A histidine, the residue on which the bacterial phosphocarrier protein HPr carries its phosphoryl group, sits in a loop beside a leucine-rich helical stretch. That surface of HPr is the target here, and the binder is a nanobody. All structures and outcomes below are computed, not measured.

Target sequence: MRCVDLRIVNKLGLHARASSKFIQVARQFRCNIEIGVRDGELVDAKGILNLLTLAAGKGTVLTLRVNGEDEEDALEALKSIIADRFGEAE

Starting nanobody: EVQLVESGGGLVQPGGSLRLSCAASGSTVSSNVNAWYRQAPGKGRELVAGITRRGSTEYADSVKGRFTISRDNAKNTLYLQMNSLRPEDTAVYYCAFVLFDDDDGYVRRYWGQGTLVTVSS

Folding the sequences together gives this model.
Amino acid sequence: MRCVDLRIVNKLGLHARASSKFIQVARQFRCNIEIGVRDGELVDAKGILNLLTLAAGKGTVLTLRVNGEDEEDALEALKSIIADRFGEAE
Amino acid sequence: EVQLVESGGGLVQPGGSLRLSCAASGSTVSSNVNAWYRQAPGKGRELVAGITRRGSTEYADSVKGRFTISRDNAKNTLYLQMNSLRPEDTAVYYCAFVLFDDDDGYVRRYWGQGTLVTVSS
Repeated sequence: MRCVDLRIVNKLGLHARASSKFIQVARQFRCNIEIGVRDGELVDAKGILNLLTLAAGKGTVLTLRVNGEDEEDALEALKSIIADRFGEAE
Repeated sequence: EVQLVESGGGLVQPGGSLRLSCAASGSTVSSNVNAWYRQAPGKGRELVAGITRRGSTEYADSVKGRFTISRDNAKNTLYLQMNSLRPEDTAVYYCAFVLFDDDDGYVRRYWGQGTLVTVSS
């Protein structure tokens, strides 16, 4: 099991397009993936409404928890798309 | 400026149905992600159902097949149709809107005051 804090860096935050990209990546992995605002309750990160209802804007720190056989690959992939602003120019 | 007012809660027997309404002002239902949460006594608030701006819906596993989220853009109202109600559905139900401002990137969440649903024989 791995648990890390990550900062949202794209301008629009976890809006519909960014959340869809996150889900697209997260669903490639079999491990359990959970996400929440720091100090908040963690929710299943493979559900679009769970992500959207986090209301996470730029600068929000999220806790990401991964647990399963492919957890390290999942963590690296999700860290990468967040750092890449979900492919958004800003 | 955004106000959400829930209604339709009440006492119902197991197996019964209720329809909750959330009347919105200050923002349109179609401009937001809309959701219903519930909070049972002594427990945290949990997401029950949600609908995206595009109209895609998702439900908590505990309510799938029994609850339906919908909205009426003309009345600016969000609905939760609750069928086959069980005692464990007893909770205060809240509507919530999440606004993503596409221009400035600011994200806002708004809550209603809640409406009590009691499922008891």

Numbering is sequential along each chain, with no antibody scheme. Every change is made in the binder, whose variable loops are CDR1, CDR2 and CDR3. Each trial is built on and compared with the running best, initially the starting nanobody.

Q: Arg108→Ala shortens a CDR3 residue that has no steady contact with the target. Is predicted binding up, down or flat?

A: Down, by a lot. The variant has no reliable bound structure, and the contacts do not explain why.

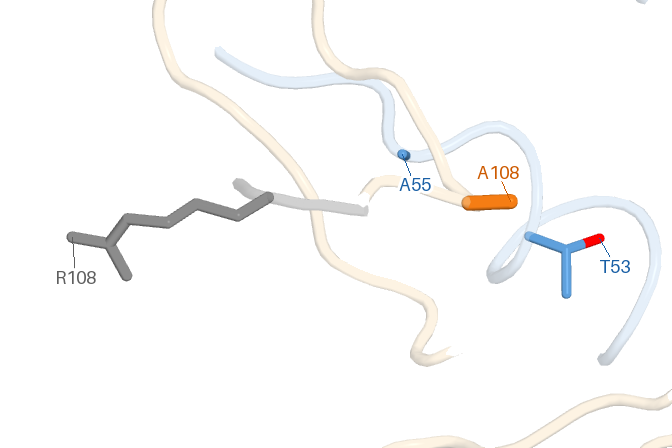
Arg108→Ala overlaid on the earlier pose near target Thr53 and Ala55, with the old side chain gray, the new one orange and target residues blue. Each close-up shows one of several predicted models, with close polar atoms joined by dashes; only those that persist from model to model count as bonds in the text.

Q: Val33 in CDR1 rests against target Leu52. What happens to predicted affinity with Val33→Ser?

A: It falls sharply, and the binder's placement becomes uncertain. A small, polar serine probably covers the leucine less well than valine's methyl groups do.

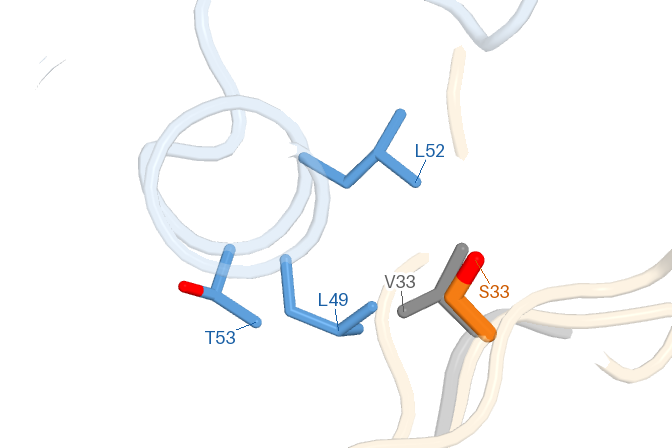
Val33→Ser overlaid on the earlier pose, with target Leu49, Leu52 and Thr53.

Q: How is modelled binding affected by Val33→Leu, at that same contact with target Leu52?

A: Very negatively, again with no dependable structure. Leucine is hydrophobic but longer than valine and branched differently. Together with serine, it suggests that this position needs a particular size and shape.

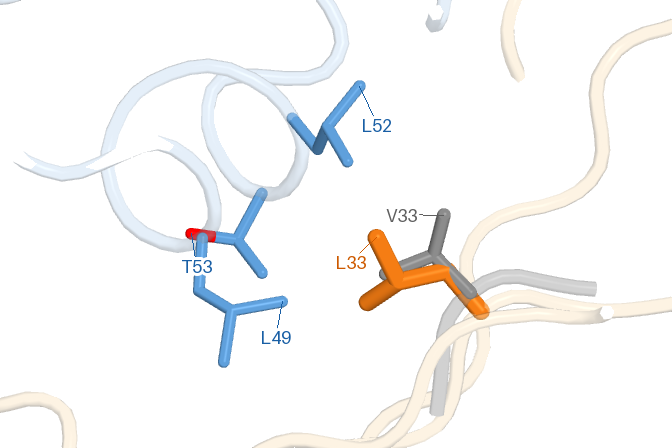
Val33→Leu, with target Leu49, Leu52 and Thr53.

Q: Gly105 in CDR3 grazes target Lys11 and Leu12. Which way does predicted binding move with Gly105→Pro?

A: Steeply downward, and the complex is poorly defined. Proline restricts the backbone, so it may forbid a loop shape that glycine allows.

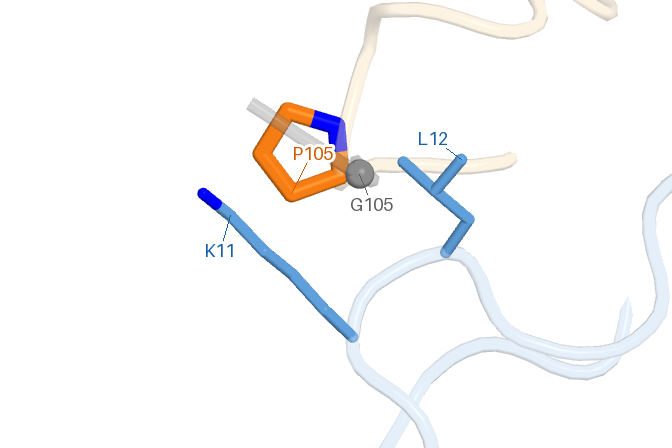
Gly105→Pro, with target Lys11 and Leu12.

Q: Ile51 in CDR2 makes only faint contact with target Leu49. Does Ile51→Tyr leave computed binding intact?

A: No, it impairs it severely, leaving no trustworthy pose. With so little direct contact to lose, the bulky ring may instead disturb the nanobody's own packing.

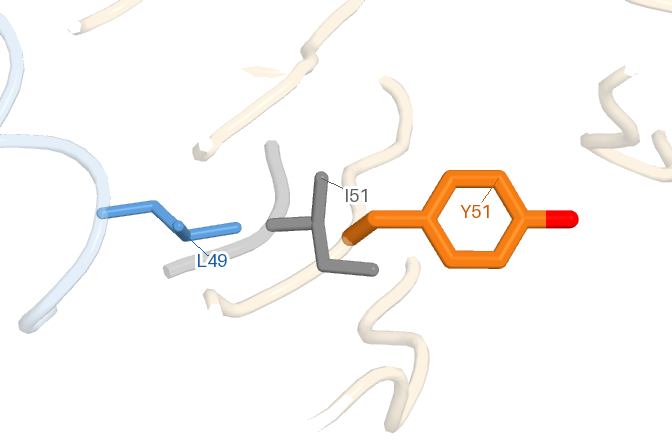
Ile51→Tyr, with target Leu49.

Q: Ser56 in CDR2 brushes target Leu49, while Asp104 in CDR3 has no steady target partner. Might a variant with Ser56→Thr and Asp104→Ser be expected to bind more poorly?

A: No; it is predicted to bind better, and it becomes the running best. Thr56 still only brushes Leu49, and Ser104 lightly meets target Lys11. The pair adds a methyl group and removes a negative charge, but these faint contacts explain little, and neither change can be credited alone.

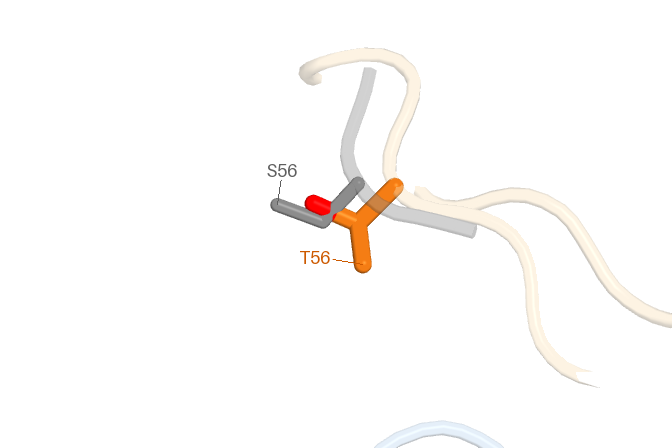
Ser56→Thr, with no target residue close enough to draw.

Q: In CDR3, Phe100 lies against target Leu14, His15 and Leu52, while Arg109 hydrogen-bonds to the backbone of target Thr53 and Leu54 and leans on Ala55. After Phe100→Ile and Arg109→Leu, is predicted binding up, down or flat?

A: Far down, with no convincing bound arrangement. An aromatic ring and a hydrogen-bond donor disappear together, and either loss could be responsible.

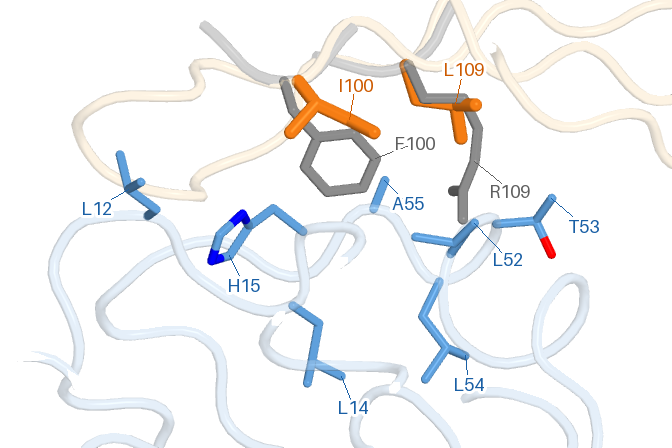
Phe100→Ile and Arg109→Leu overlaid on the earlier pose, with target residues including His15, Leu52, Thr53 and Leu54.

Q: Asn34 in CDR1 has no steady target contact, whereas Arg109 bonds to the target backbone at Thr53 and Leu54. How does predicted affinity change with Asn34→Trp and Arg109→Gly?

A: It falls greatly. Trp34 finds no lasting partner, and Gly109 merely skims target Ala55. Elsewhere, binder Tyr37 gains a hydrogen bond to target Asn50 and packing against Thr53, and the backbone of binder Arg45 bonds to target Glu41. Meanwhile binder Leu47 loses its packing against target Asn50, binder Glu58 its bond to the target Leu49 backbone, and binder Phe100 its packing against target Leu14. Removing the arginine may let the binder shift, although the tryptophan could also contribute.

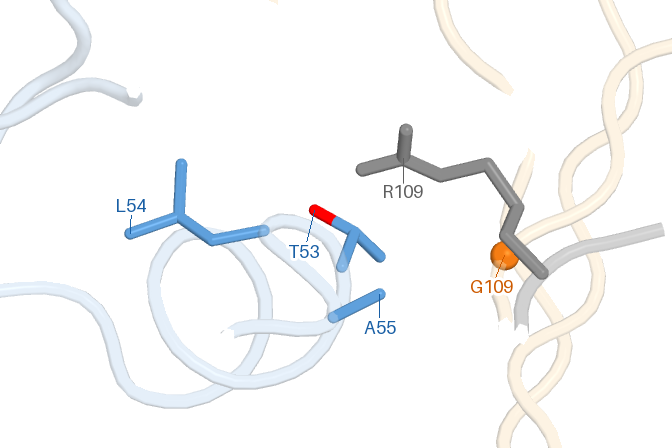
Arg109→Gly, with target Thr53, Leu54 and Ala55.

Q: Gly50 in CDR2 just reaches target Leu49. How is computed binding affected by Gly50→Ala?

A: Very negatively, and the binder can no longer be placed reliably. There may be no room for even a methyl group beside that leucine.

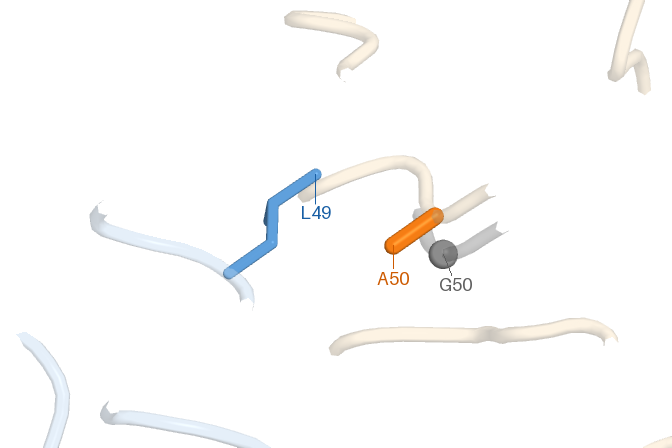
Gly50→Ala, with target Leu49.

Q: In CDR3, Asp102 grazes target Leu12 and Ser104 grazes target Lys11. In which direction does predicted binding move with Asp102→Glu and Ser104→Ala?

A: Downward. The longer Glu102 settles against Leu12, while Ala104 has no steady target contact. A carboxylate beside a hydrophobic side chain may be costly, or the loop may miss serine's hydroxyl; this trial cannot separate the two.

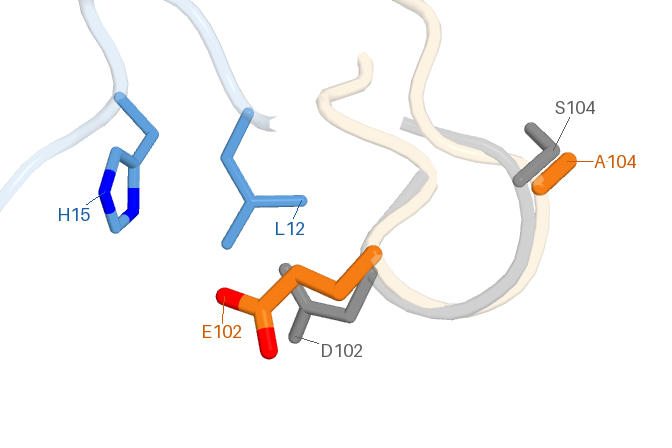
Asp102→Glu and Ser104→Ala, with target Leu12 and His15.

Q: Does Gly105→Thr, at the CDR3 glycine that skims target Lys11 and Leu12, leave modelled binding intact?

A: No, it badly impairs it, and no clear pose emerges. Since threonine and proline both fare poorly, the loop probably depends on glycine's small size or backbone freedom.

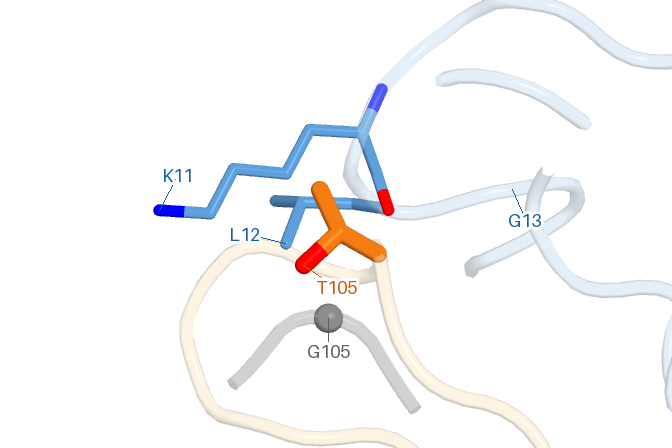
Gly105→Thr overlaid on the earlier pose, with target Lys11, Leu12 and Gly13.

Q: Arg54 in CDR2 makes no consistent contact with the target. Might the Arg54→Glu variant be expected to bind more poorly?

A: No; better binding is expected, and the change joins the running best. Glu54 lightly touches target Ala16, which hardly accounts for the gain. Reversing the charge might suit the neighbouring target Arg17, but no salt bridge is seen.

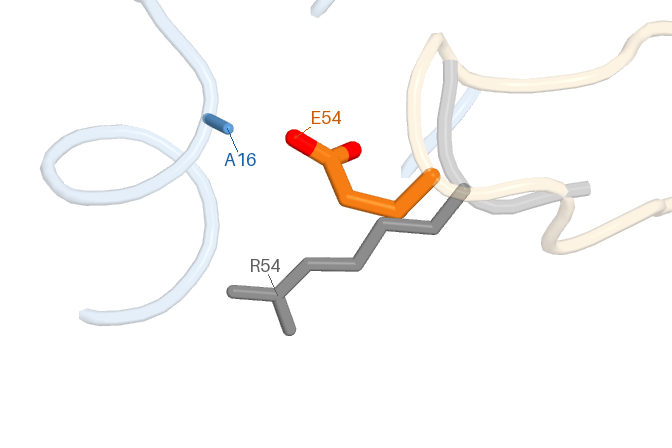
Arg54→Glu, with target Ala16.

Q: Phe100 nestles against target Leu14, His15 and Leu52, and the backbone of Asp103, also in CDR3, hydrogen-bonds to target Lys11. Is computed binding up, down or flat after Phe100→Leu and Asp103→Ser?

A: Down heavily, without a credible complex. Leucine may be a poor substitute for the broad, flat ring. Serine can in principle keep a backbone bond, but it could alter the loop, so the cause remains open.

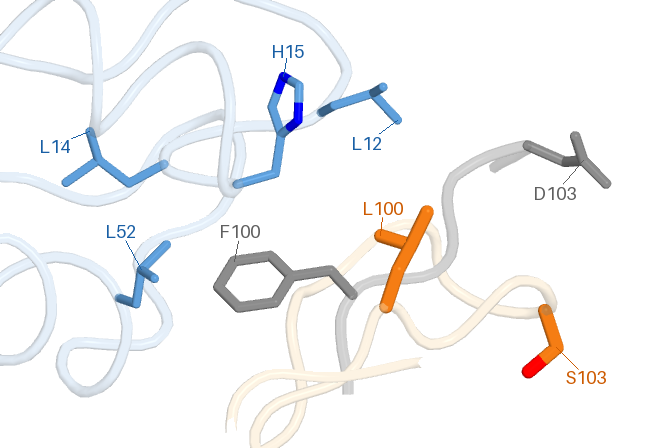
Phe100→Leu and Asp103→Ser, with target Leu12, Leu14, His15 and Leu52.

Q: Phe100→Tyr adds a hydroxyl to the ring that meets target Leu14, His15 and Leu52. What happens to predicted affinity?

A: It holds about steady, and the running best keeps phenylalanine. Tyr100 preserves the packing and adds hydrogen bonds to the backbone of target Leu14 and Leu52. Those bonds may only repay the cost of taking the hydroxyl out of water.

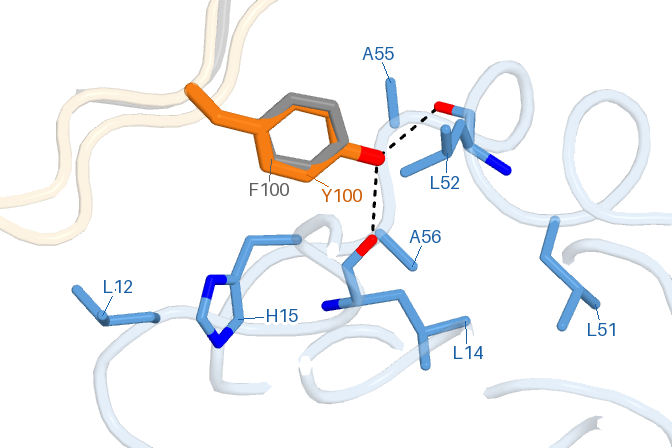
Phe100→Tyr, with target residues including Leu14, His15 and Leu52.

Q: Arg109 bonds to the backbone of target Thr53 and Leu54 and rests on Ala55. How is predicted binding affected by Arg109→Leu alone?

A: Very negatively, and the bound geometry becomes doubtful. This isolates the arginine's importance. Leucine's side chain cannot donate hydrogen bonds, which the target backbone at the end of this helix probably needs.

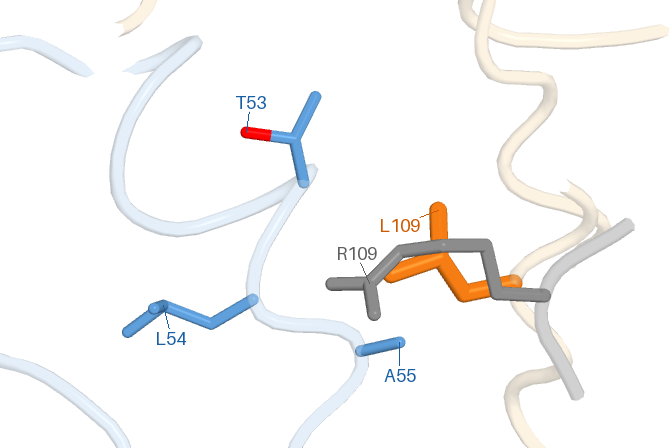
Arg109→Leu, with target Thr53, Leu54 and Ala55.

Q: Glu58 in CDR2 sits against target Gly47, Ile48 and Leu49, hydrogen-bonding to the backbone of Ile48 and Leu49, while binder Gly105 brushes target Lys11 and Leu12. Which way does modelled binding move with Glu58→Tyr and Gly105→Ser?

A: Sharply downward, with no settled pose. A carboxylate suits the exposed backbone NH groups at the start of a helix, and tyrosine is unlikely to replace it. Yet other replacements of Gly105 are damaging by themselves, so Tyr58 cannot take sole blame.

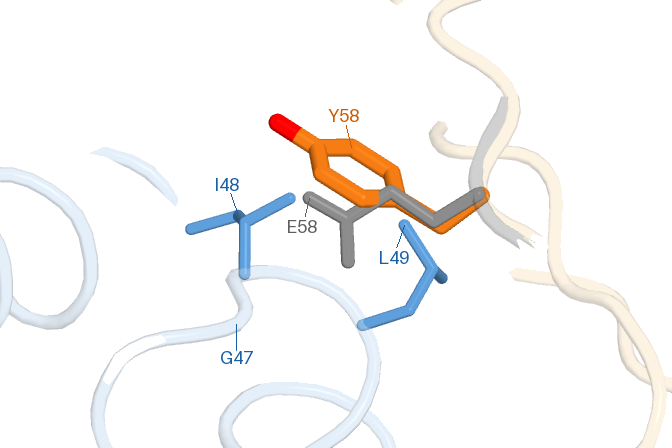
Glu58→Tyr overlaid on the earlier pose, with target Gly47, Ile48 and Leu49.

Q: Val98 and Arg109 in CDR3 both press against target Ala55, and the arginine also bonds to the target backbone. Do Val98→Met and Arg109→Tyr leave predicted binding intact?

A: No, they greatly impair it, and the complex cannot be modelled with confidence. Losing the arginine's bonds is a plausible cause, though the longer methionine might also crowd Ala55.

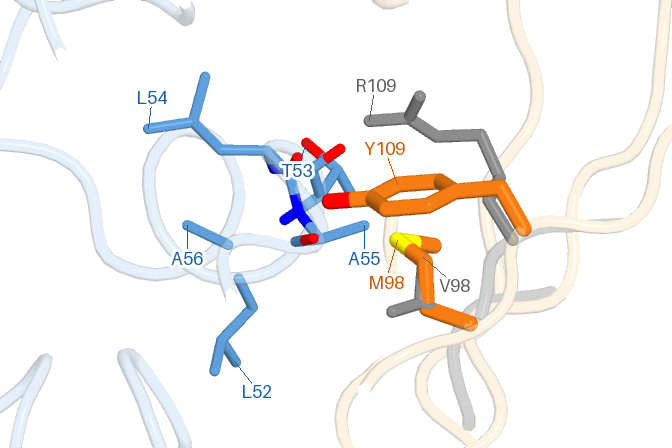
Val98→Met and Arg109→Tyr overlaid on the earlier pose, with target Leu52 through Ala56.

Q: Thr52 in CDR2 fits against target Leu49 and Leu52. Might the Thr52→Lys variant be expected to bind more poorly?

A: Yes, much poorer binding is expected, and no dependable placement is found. A long, charged side chain probably fits badly where compact threonine meets the leucines.

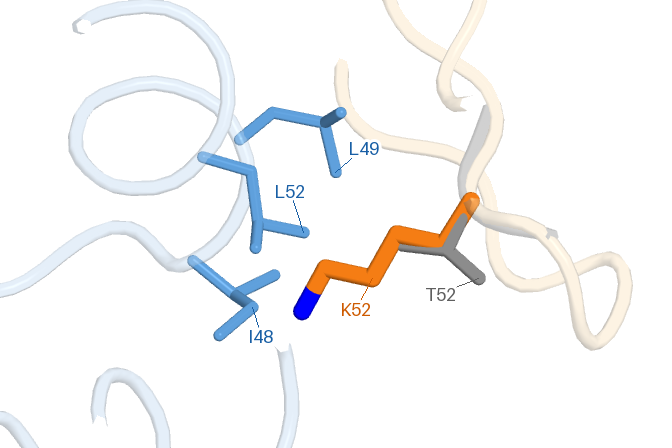
Thr52→Lys overlaid on the earlier pose, with target Ile48, Leu49 and Leu52.

Q: Arg108 in CDR3 still has no steady target contact. Is predicted binding up, down or flat after Arg108→Ala, now on a running best carrying Thr56, Ser104 and Glu54?

A: Up, and the change is kept. Ala108 has no steady target contact either, so contacts offer no explanation. The same change is strongly unfavorable in the starting nanobody, which suggests that its effect depends on the rest of the sequence.

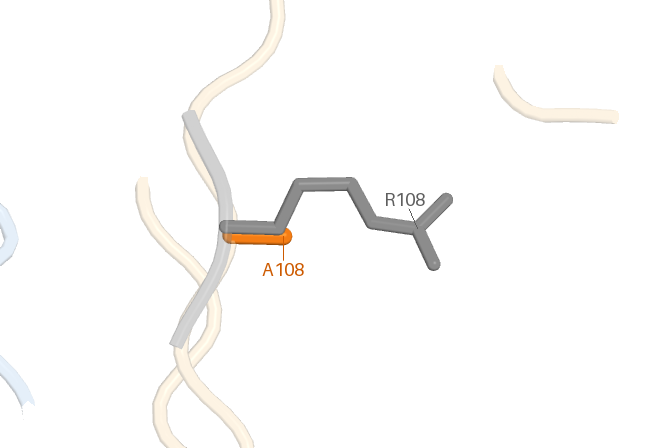
Arg108→Ala, with no target residue close enough to draw.

The overall best design carries Arg54→Glu, Ser56→Thr, Asp104→Ser and Arg108→Ala. It is predicted to bind far better than the starting nanobody, and its interface is modelled with confidence.

Final sequence: EVQLVESGGGLVQPGGSLRLSCAASGSTVSSNVNAWYRQAPGKGRELVAGITREGTTEYADSVKGRFTISRDNAKNTLYLQMNSLRPEDTAVYYCAFVLFDDDSGYVARYWGQGTLVTVSS

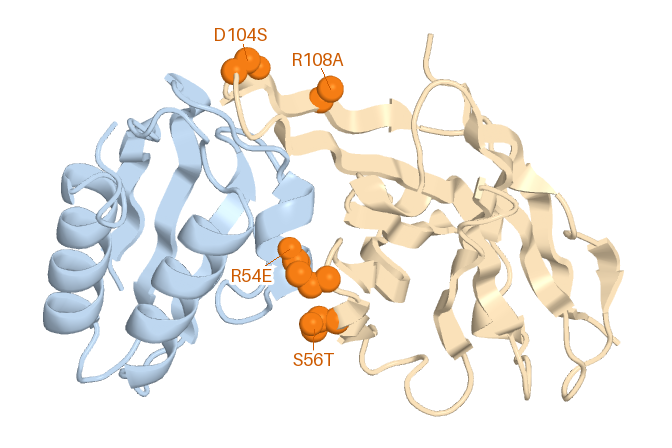
The whole final complex, with the target pale blue, the binder pale orange and the side chains that differ from the start as orange spheres.

For this target, the predictions favor a binder that covers the helix's leucines closely and hydrogen-bonds to the backbone at both ends. Binder Glu58 supplies a carboxylate for target Ile48 and Leu49, although it is never changed alone. Binder Arg109 supplies a long hydrogen-bond donor for target Thr53 and Leu54, and every variant lacking it fares far worse. Binder position 100 appears to want an aromatic ring against target Leu14, His15 and Leu52, with phenylalanine and tyrosine about equal.

Around target Leu49 and Leu52, the favored binder residues are compact: Val33, Gly50 and Thr52. The binder's framework adds Tyr37, bonded to target Thr53, and Leu47, against target Leu49 and Asn50. In CDR3, Val98 and Val107 cover target Ala55, and the Asp103 backbone bonds to target Lys11, though no trial isolates these framework or CDR3 contacts.

The predictions argue against enlarging binder positions 33, 50, 51 and 52, putting serine at 33, or replacing Gly105. They favor preserving the closely fitted centre and adjusting its surroundings, where all the retained changes lie and where the side chains touch the target lightly or not at all.